The target was a DUF6894 domain-containing protein from Rhizobiaceae: MTRYFFHICSRAERIEDREGADFNTLNAALDDARLAAREILAEDVRKGQVDETRMFEIVDESGRLVARMPFSDAIN

The starting binder was a 115-residue nanobody: QVQLVESGGALVQPGGSLRLSCAASGFTSRPVFMRWYRQAPGKEREWVAGMMASSSSKSYEDSVKGRFTISRDDARNTVYLQMNSLKPEDTAVYYCNVLRSEEYWGQGTQVTVSS

A model of the two together, with the target as the first chain:
């Protein structure tokens, strides 16, 4: 198990995920990030508040950026 | 409007069990990044447990591992905290939290573990 942190980033702001979540592999973390992004996008669409610059910046326990995932990737 | 409502807090003896619930309403999609925090009198609020999008993404603060279990019921939009082997040190107000484009907090539910 490795802890990953899923910061929500956009052109204007960064919302830090201070707690993170544990996954066996980075691929498992990416799969869950796609599910989370879909739910956040669905909410934003219904509110009429879609920010197309939004992405996850996924960071490991050492503070290293291991992936960037635009929310748009979750629906392609 | 988004609301998080905790329930299930009670007075319980050491060694007892409680199940807290956090009912989420006002979200138009399934909530993700659901977490429990607690705050004891005179102390800073601390994280207890969390889950991300799937049920396999659970994590726990070290002092509660093996005693507490987070879970969710998507049909009811509810997250639970099952607390077993309760200790006086677990006495606190327990808060539900959801992280999205902003943070949402519940009002808290009081858990008291005392003889």
């Amino acid at each position: 198990m490795t802890r990953y942190f899923f910061h929500i980033c956009s052109r204007a702001e960064r919302i830090e995920d201070r707690e993170g979540a544990d996954f066996n592999t980075l691929n498992a973390a990416l799969d869950d990030a796609r599910l989370a992004a879909r739910e956040i996008l669905a909410e934003d669409v219904r509110k009429g508040q879609v920010d197309e610059t939004r992405m996850f910046e996924i960071v490991d326990e050492s503070g290293r950026l291991v992936a960037r995932m635009p929310f748009s990737d979750a629906i392609n | 409007q988004v609301q998080l409502v905790e329930s299930g807090g009670a007075l319980v003896q050491p060694g007892g069990s409680l199940r807290l619930s956090c009912a989420a309403s006002g979200f138009t999609s399934r909530p993700v990044f659901m977490r429990w925090y607690r705050q004891a009198p005179g102390k800073e609020r601390e994280w207890v447990a969390g889950m991300m999008a799937s049920s396999s993404s659970k994590s726990y603060e070290d002092s509660v591992k093996g005693r507490f279990t987070i879970s969710r019921d998507d049909a009811r939009n509810t997250v639970y905290l099952q607390m077993n082997s309760l200790k006086p040190e677990d006495t606190a107000v327990y808060y539900c939290n959801v992280l999205r484009s902003e943070e949402y907090w519940g009002q808290g539910t009081q858990v008291t573990v005392s003889s």

The site combined an acidic helix (target D32, E39 and E43), a hydrophobic patch (target F6, F23, A36 and F56) and an acidic loop (target D17 and E19). The nanobody's CDR1 touched all three, CDR2 lay around target D32, and CDR3 reached target I15 and I40. Residues are numbered sequentially along each chain. All structures and binding effects described here were computed, not measured.

## Round 1: L99I

With L99I in place, the binder's hold on the target was predicted to stay about the same. The CDR3 leucine had rested against target I15 and D17, whereas isoleucine only grazed target I8, I15 and E16. Close packing here appeared dispensable, and the starting design remained the current lead.

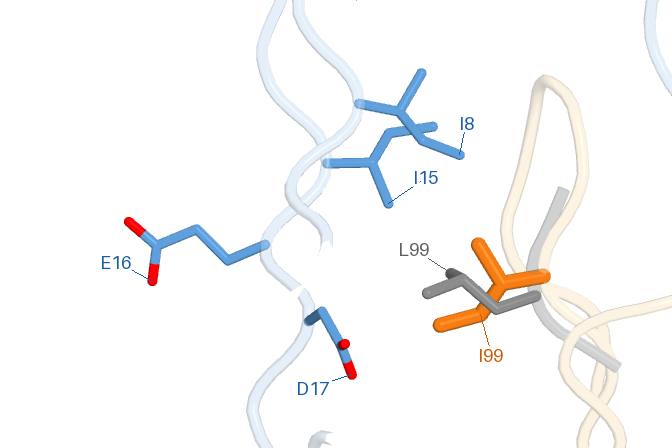
L99I beside target I15 and D17, with the old side chain gray, the new one orange and target residues blue. Only one of the repeated predictions is pictured each time, with dashes for its possible hydrogen bonds; only those that persist from model to model count as bonds in the text.

## Round 2: S29Y

Set against the current lead, the S29Y variant was predicted to bind far more weakly. The CDR1 serine had hydrogen-bonded to target E43 and the backbone of target E39. Tyrosine gave up these bonds and leaned on target E43 and R46, while neighboring binder residues also lost hydrogen bonds. Its ring probably could not fit so close to the helix.

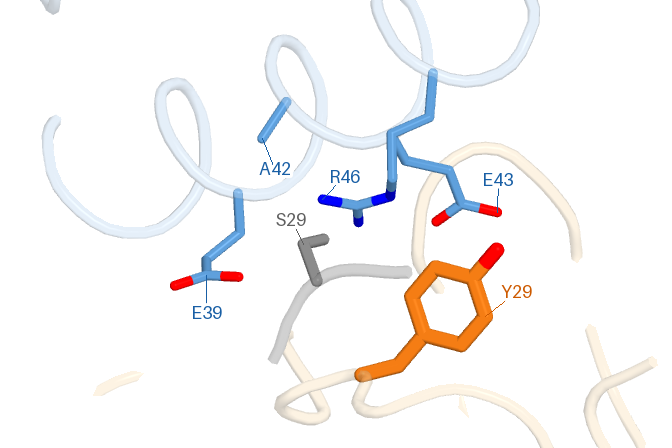
S29Y with target E39, A42, E43 and R46.

## Round 3: R100A

After R100A, the modelled binder held on more loosely than the current lead. The CDR3 arginine had lain against target I40, which alanine scarcely reached. Binder S101 gained a hydrogen bond to target D44, but CDR2 lost contacts with target D32, A33 and A36, suggesting that the long side chain helped seat the whole binder.

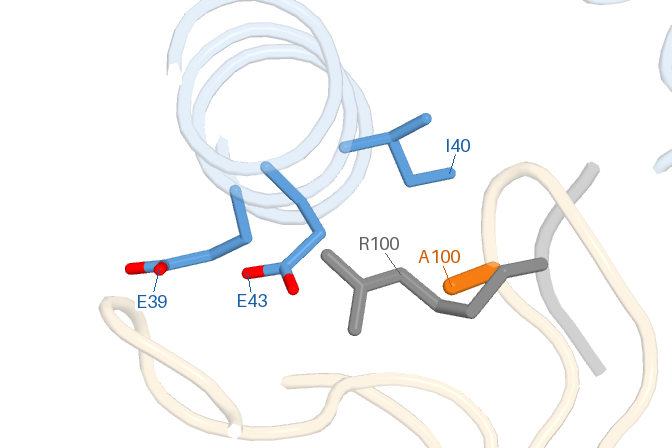
R100A with target E39, I40 and E43.

## Round 4: R35Y and S57G

The binder with R35Y and S57G was expected to bind less avidly than the current lead. In CDR1, tyrosine replaced a salt bridge to target D17 with a hydrogen bond. In CDR2, glycine gave up packing against target F23, while binder K58 gained a backbone hydrogen bond with target D22. The lost charge was a plausible cause, though neither mutation was tested alone.

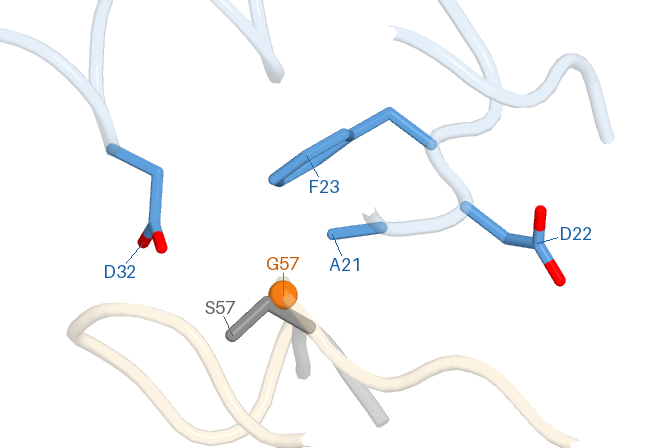
S57G with target A21, D22, F23 and D32.

## Round 5: S29E and R35E

The predicted consequence of S29E with R35E was greatly weakened binding. No reliable bound arrangement emerged, so the new contacts were unknown. The original residues had engaged target E39, E43, D17 and E19, and glutamate at either position would probably be repelled by these acids.

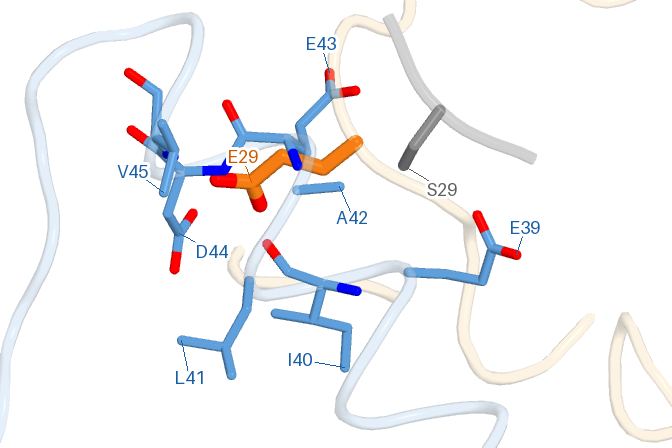
S29E, laid onto the earlier design's pose, with target residues E39 through V45.

## Round 6: S29G

Binding with S29G worsened in the prediction. Glycine lost the serine's hydrogen bonds and only brushed target E39 and R46. Since removing the side chain also hurt, smallness alone seemed insufficient, and the hydroxyl probably helped fasten CDR1 to the helix.

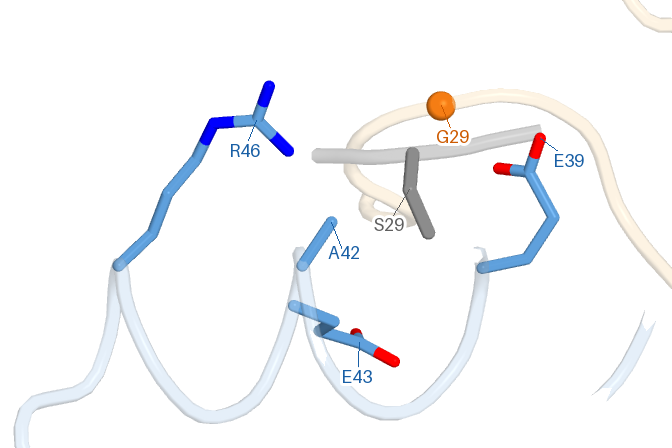
S29G with target E39, A42, E43 and R46.

## Round 7: R30N

With R30N present, the computed hold on the target was essentially unchanged. In CDR1, asparagine exchanged the salt bridge to target E39 for a hydrogen bond, keeping the backbone bond and packing. A neutral polar partner apparently sufficed, but the mutation was not carried forward.

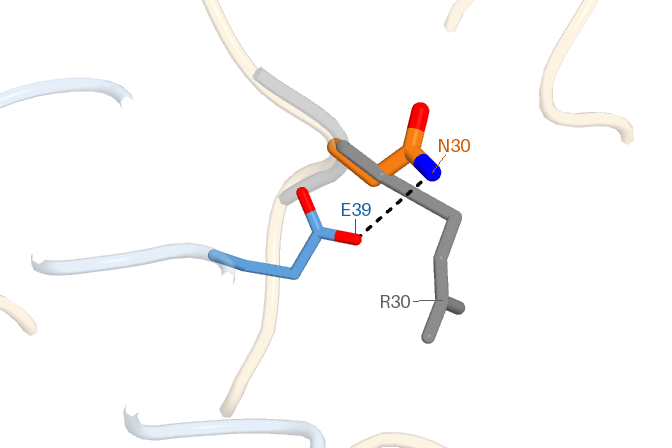
R30N with target E39.

## Round 8: S54R and Y104R

Compared with the current lead, the variant carrying S54R and Y104R was predicted to bind much more weakly. S54 in CDR2 had made two hydrogen bonds to target D32, and Y104 in CDR3 had just reached target K47. The variant could not be placed with confidence. Crowding near target D32 and repulsion from target K47 were both possible explanations.

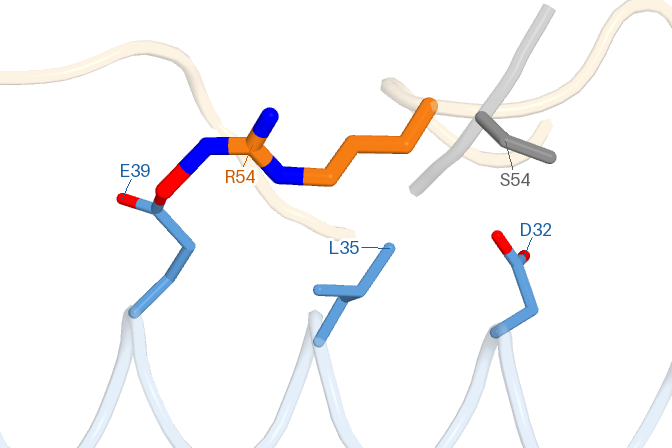
S54R with target D32, L35 and E39.

## Round 9: S54H

After S54H, the binder was modelled as holding on far more loosely than the current lead. Histidine left target D32 to contact target L35 and hydrogen-bond to target E39. New polar contacts formed elsewhere, but CDR1 lost hydrogen bonds to target E39 and E43. The larger residue seemed to disturb both loops' grip on the helix.

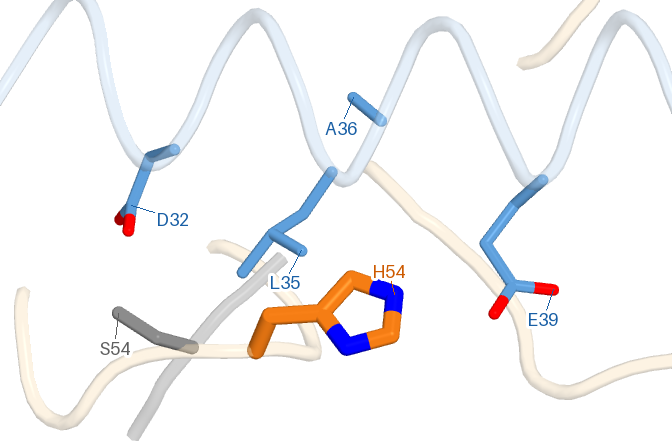
S54H with target D32, L35, A36 and E39.

## Round 10: K58T

The binder with K58T was expected to bind more avidly than the current lead. Lysine and threonine alike made only glancing contact with target D22, and CDR1 lost hydrogen bonds to target E43, so the contacts did not explain the gain. Threonine's preference for an extended backbone may have suited this part of CDR2. The variant became the current lead.

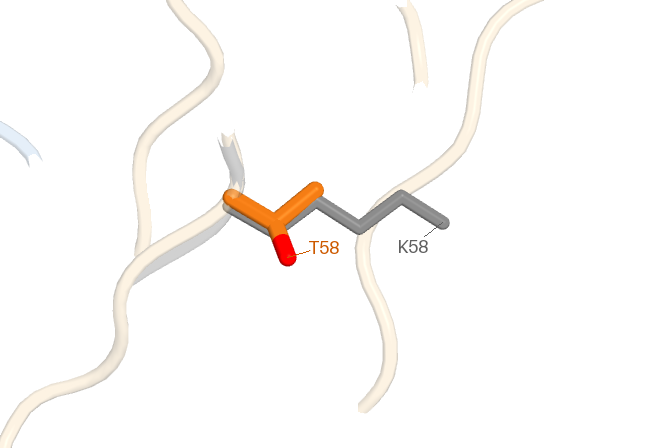
K58T, with no target residue near enough to be drawn.

## Round 11: R35I

The computed consequence of R35I was a large loss of binding. Arginine had paired with target D17 and lain against target E19, whereas the isoleucine variant had no dependable pose. Together with the tyrosine and glutamate variants, this suggested that the acidic loop called for a long, positive side chain.

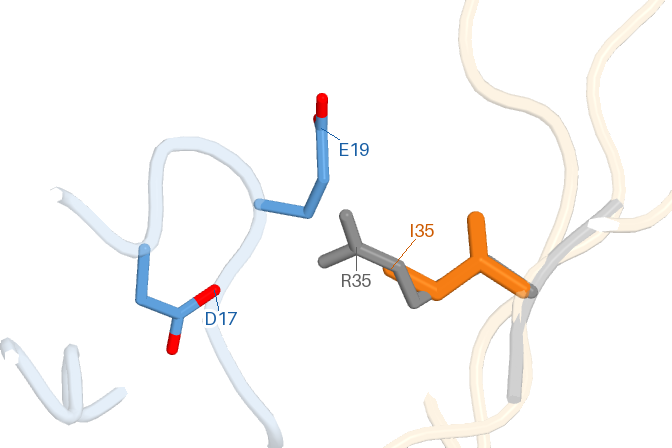
R35I, laid onto the earlier design's pose, with target D17 and E19.

## Round 12: F33W

Predicted binding with F33W worsened sharply. Tryptophan at this CDR1 position met target F6, A36 and F56, just as phenylalanine had. However, binder M52 lost its packing against target D32 and A33, and binder S59 against target D22. The larger ring may have nudged CDR2 away.

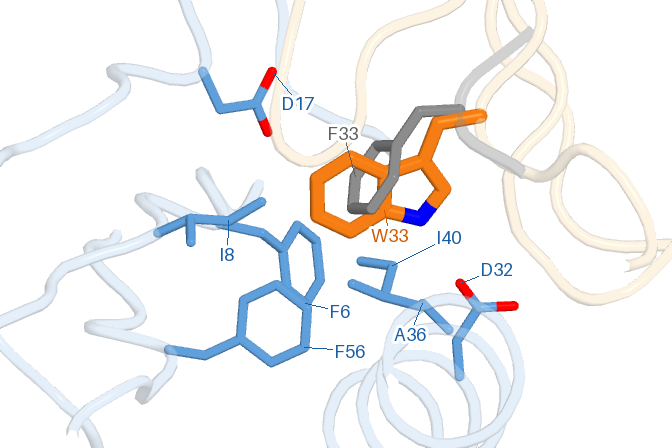
F33W with target F6, A36, F56 and their neighbors.

## Round 13: F33W and M52F

With F33W and M52F both present, the binder's hold was predicted to loosen. Tryptophan now hydrogen-bonded to target D17. In CDR2, phenylalanine gained target A36 but lost the methionine's contacts with target A21 and F23. The penalty was milder than for F33W alone, so M52F seemed to compensate in part. Neither mutation was kept from this round.

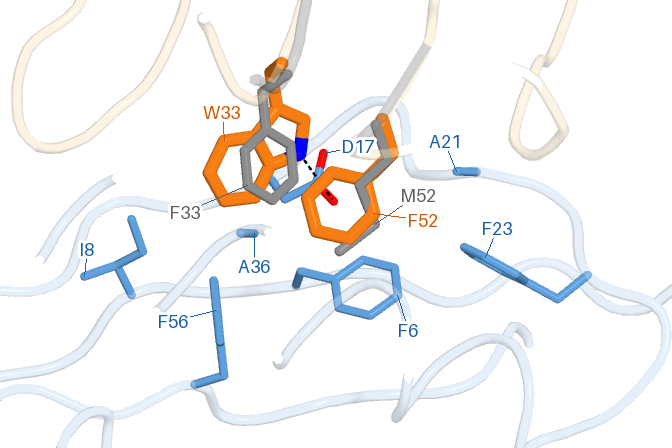
F33W and M52F with target F6, D17, F23, A36 and F56.

## Round 14: S29F and A53E

Beside the current lead, the variant with S29F and A53E was computed to bind far more weakly. Phenylalanine lost the serine's bond to the backbone of target E39 and found no stable contact. In CDR2, glutamate lost the alanine's backbone bond to target D32 and its packing against target A36, and brought a negative charge near target E39. Either change could have been responsible.

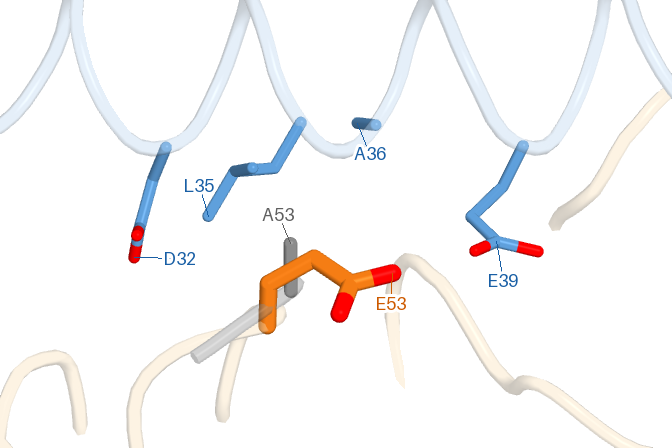
A53E with target D32, L35, A36 and E39.

## Round 15: S57G and S59A

After S57G and S59A, the modelled binder held on more tightly than the current lead. Glycine surrendered packing against target F23 and a hydrogen bond to target D32. Alanine lay against target R3 and A21, where serine had met target D22. Between them, binder T58 gained a backbone-to-backbone hydrogen bond with target D22.

The same backbone bond had accompanied S57G in round 4, hinting that glycine let CDR2 pair with the target strand, although the gain could not be assigned to either mutation. Both joined K58T in the current lead.

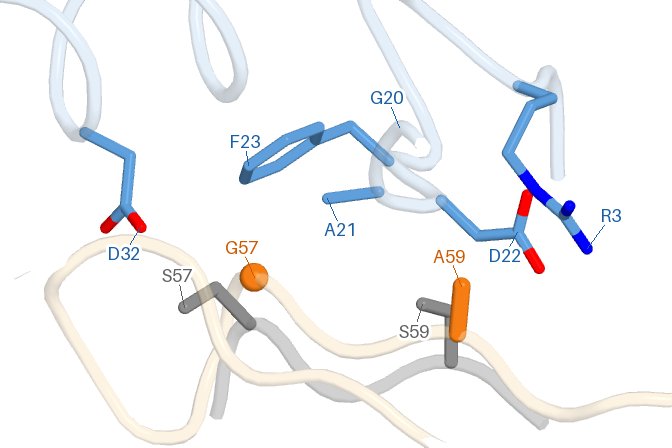
S57G and S59A with target R3, A21, D22, F23 and D32.

## Round 16: V32S

The binder with V32S was expected to bind about as avidly as the current lead. The CDR1 valine had nestled against target A36, E39 and I40. Serine kept the first contact and hydrogen-bonded to target E39, while binder S29 lost its bond to that residue. Gains and losses seemed to cancel, and valine stayed.

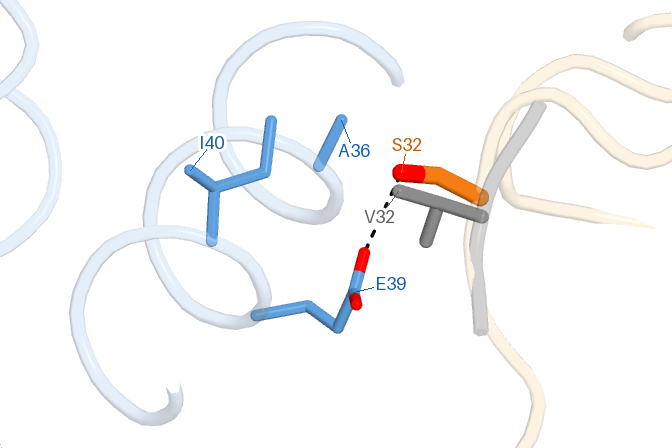
V32S with target A36, E39 and I40.

## Round 17: M52F and S54T

The predicted consequence of M52F with S54T was stronger binding. Phenylalanine kept the methionine's contacts with target F6, F23, D32 and A33, and added target A36 and F56. Threonine preserved both of the serine's hydrogen bonds to target D32 and also pressed against it. Fuller packing with those bonds intact was a likely explanation, though the two contributions were not separated. Both mutations were kept.

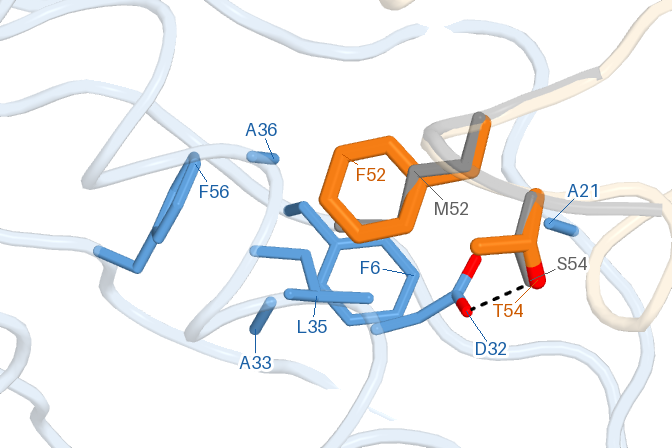
M52F and S54T with target F6, D32, A33, A36 and F56.

## The resulting design

The best design carried M52F, S54T, S57G, K58T and S59A, all in CDR2. It had a confidently modelled interface and was predicted to bind far better than the start.

Its sequence was: QVQLVESGGALVQPGGSLRLSCAASGFTSRPVFMRWYRQAPGKEREWVAGMFATSSGTAYEDSVKGRFTISRDDARNTVYLQMNSLKPEDTAVYYCNVLRSEEYWGQGTQVTVSS

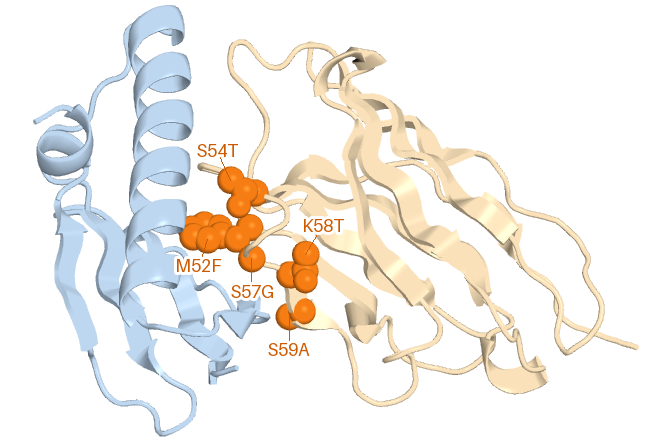
The whole final complex, with the target pale blue, the binder pale orange and the mutated side chains as orange spheres.

Against this target, the predictions favored small hydroxyl-bearing residues along the acidic helix: binder S29 at target E39, and serine or threonine at binder position 54 against target D32. They favored phenylalanines at binder positions 33 and 52 over the hydrophobic patch, a positive binder R35 opposite target D17, and the long binder R100 across target I40. The compact binder stretch G57, T58 and A59 suited backbone pairing with target D22, while binder positions 30, 32 and 99 each tolerated the one alternative tried.

The predictions disfavored bulky residues at binder positions 29 and 54, glycine at 29, tryptophan at 33 and loss of the arginine at 35 or 100. Glutamates facing the acidic surface also fared poorly, though they appeared only in double mutants.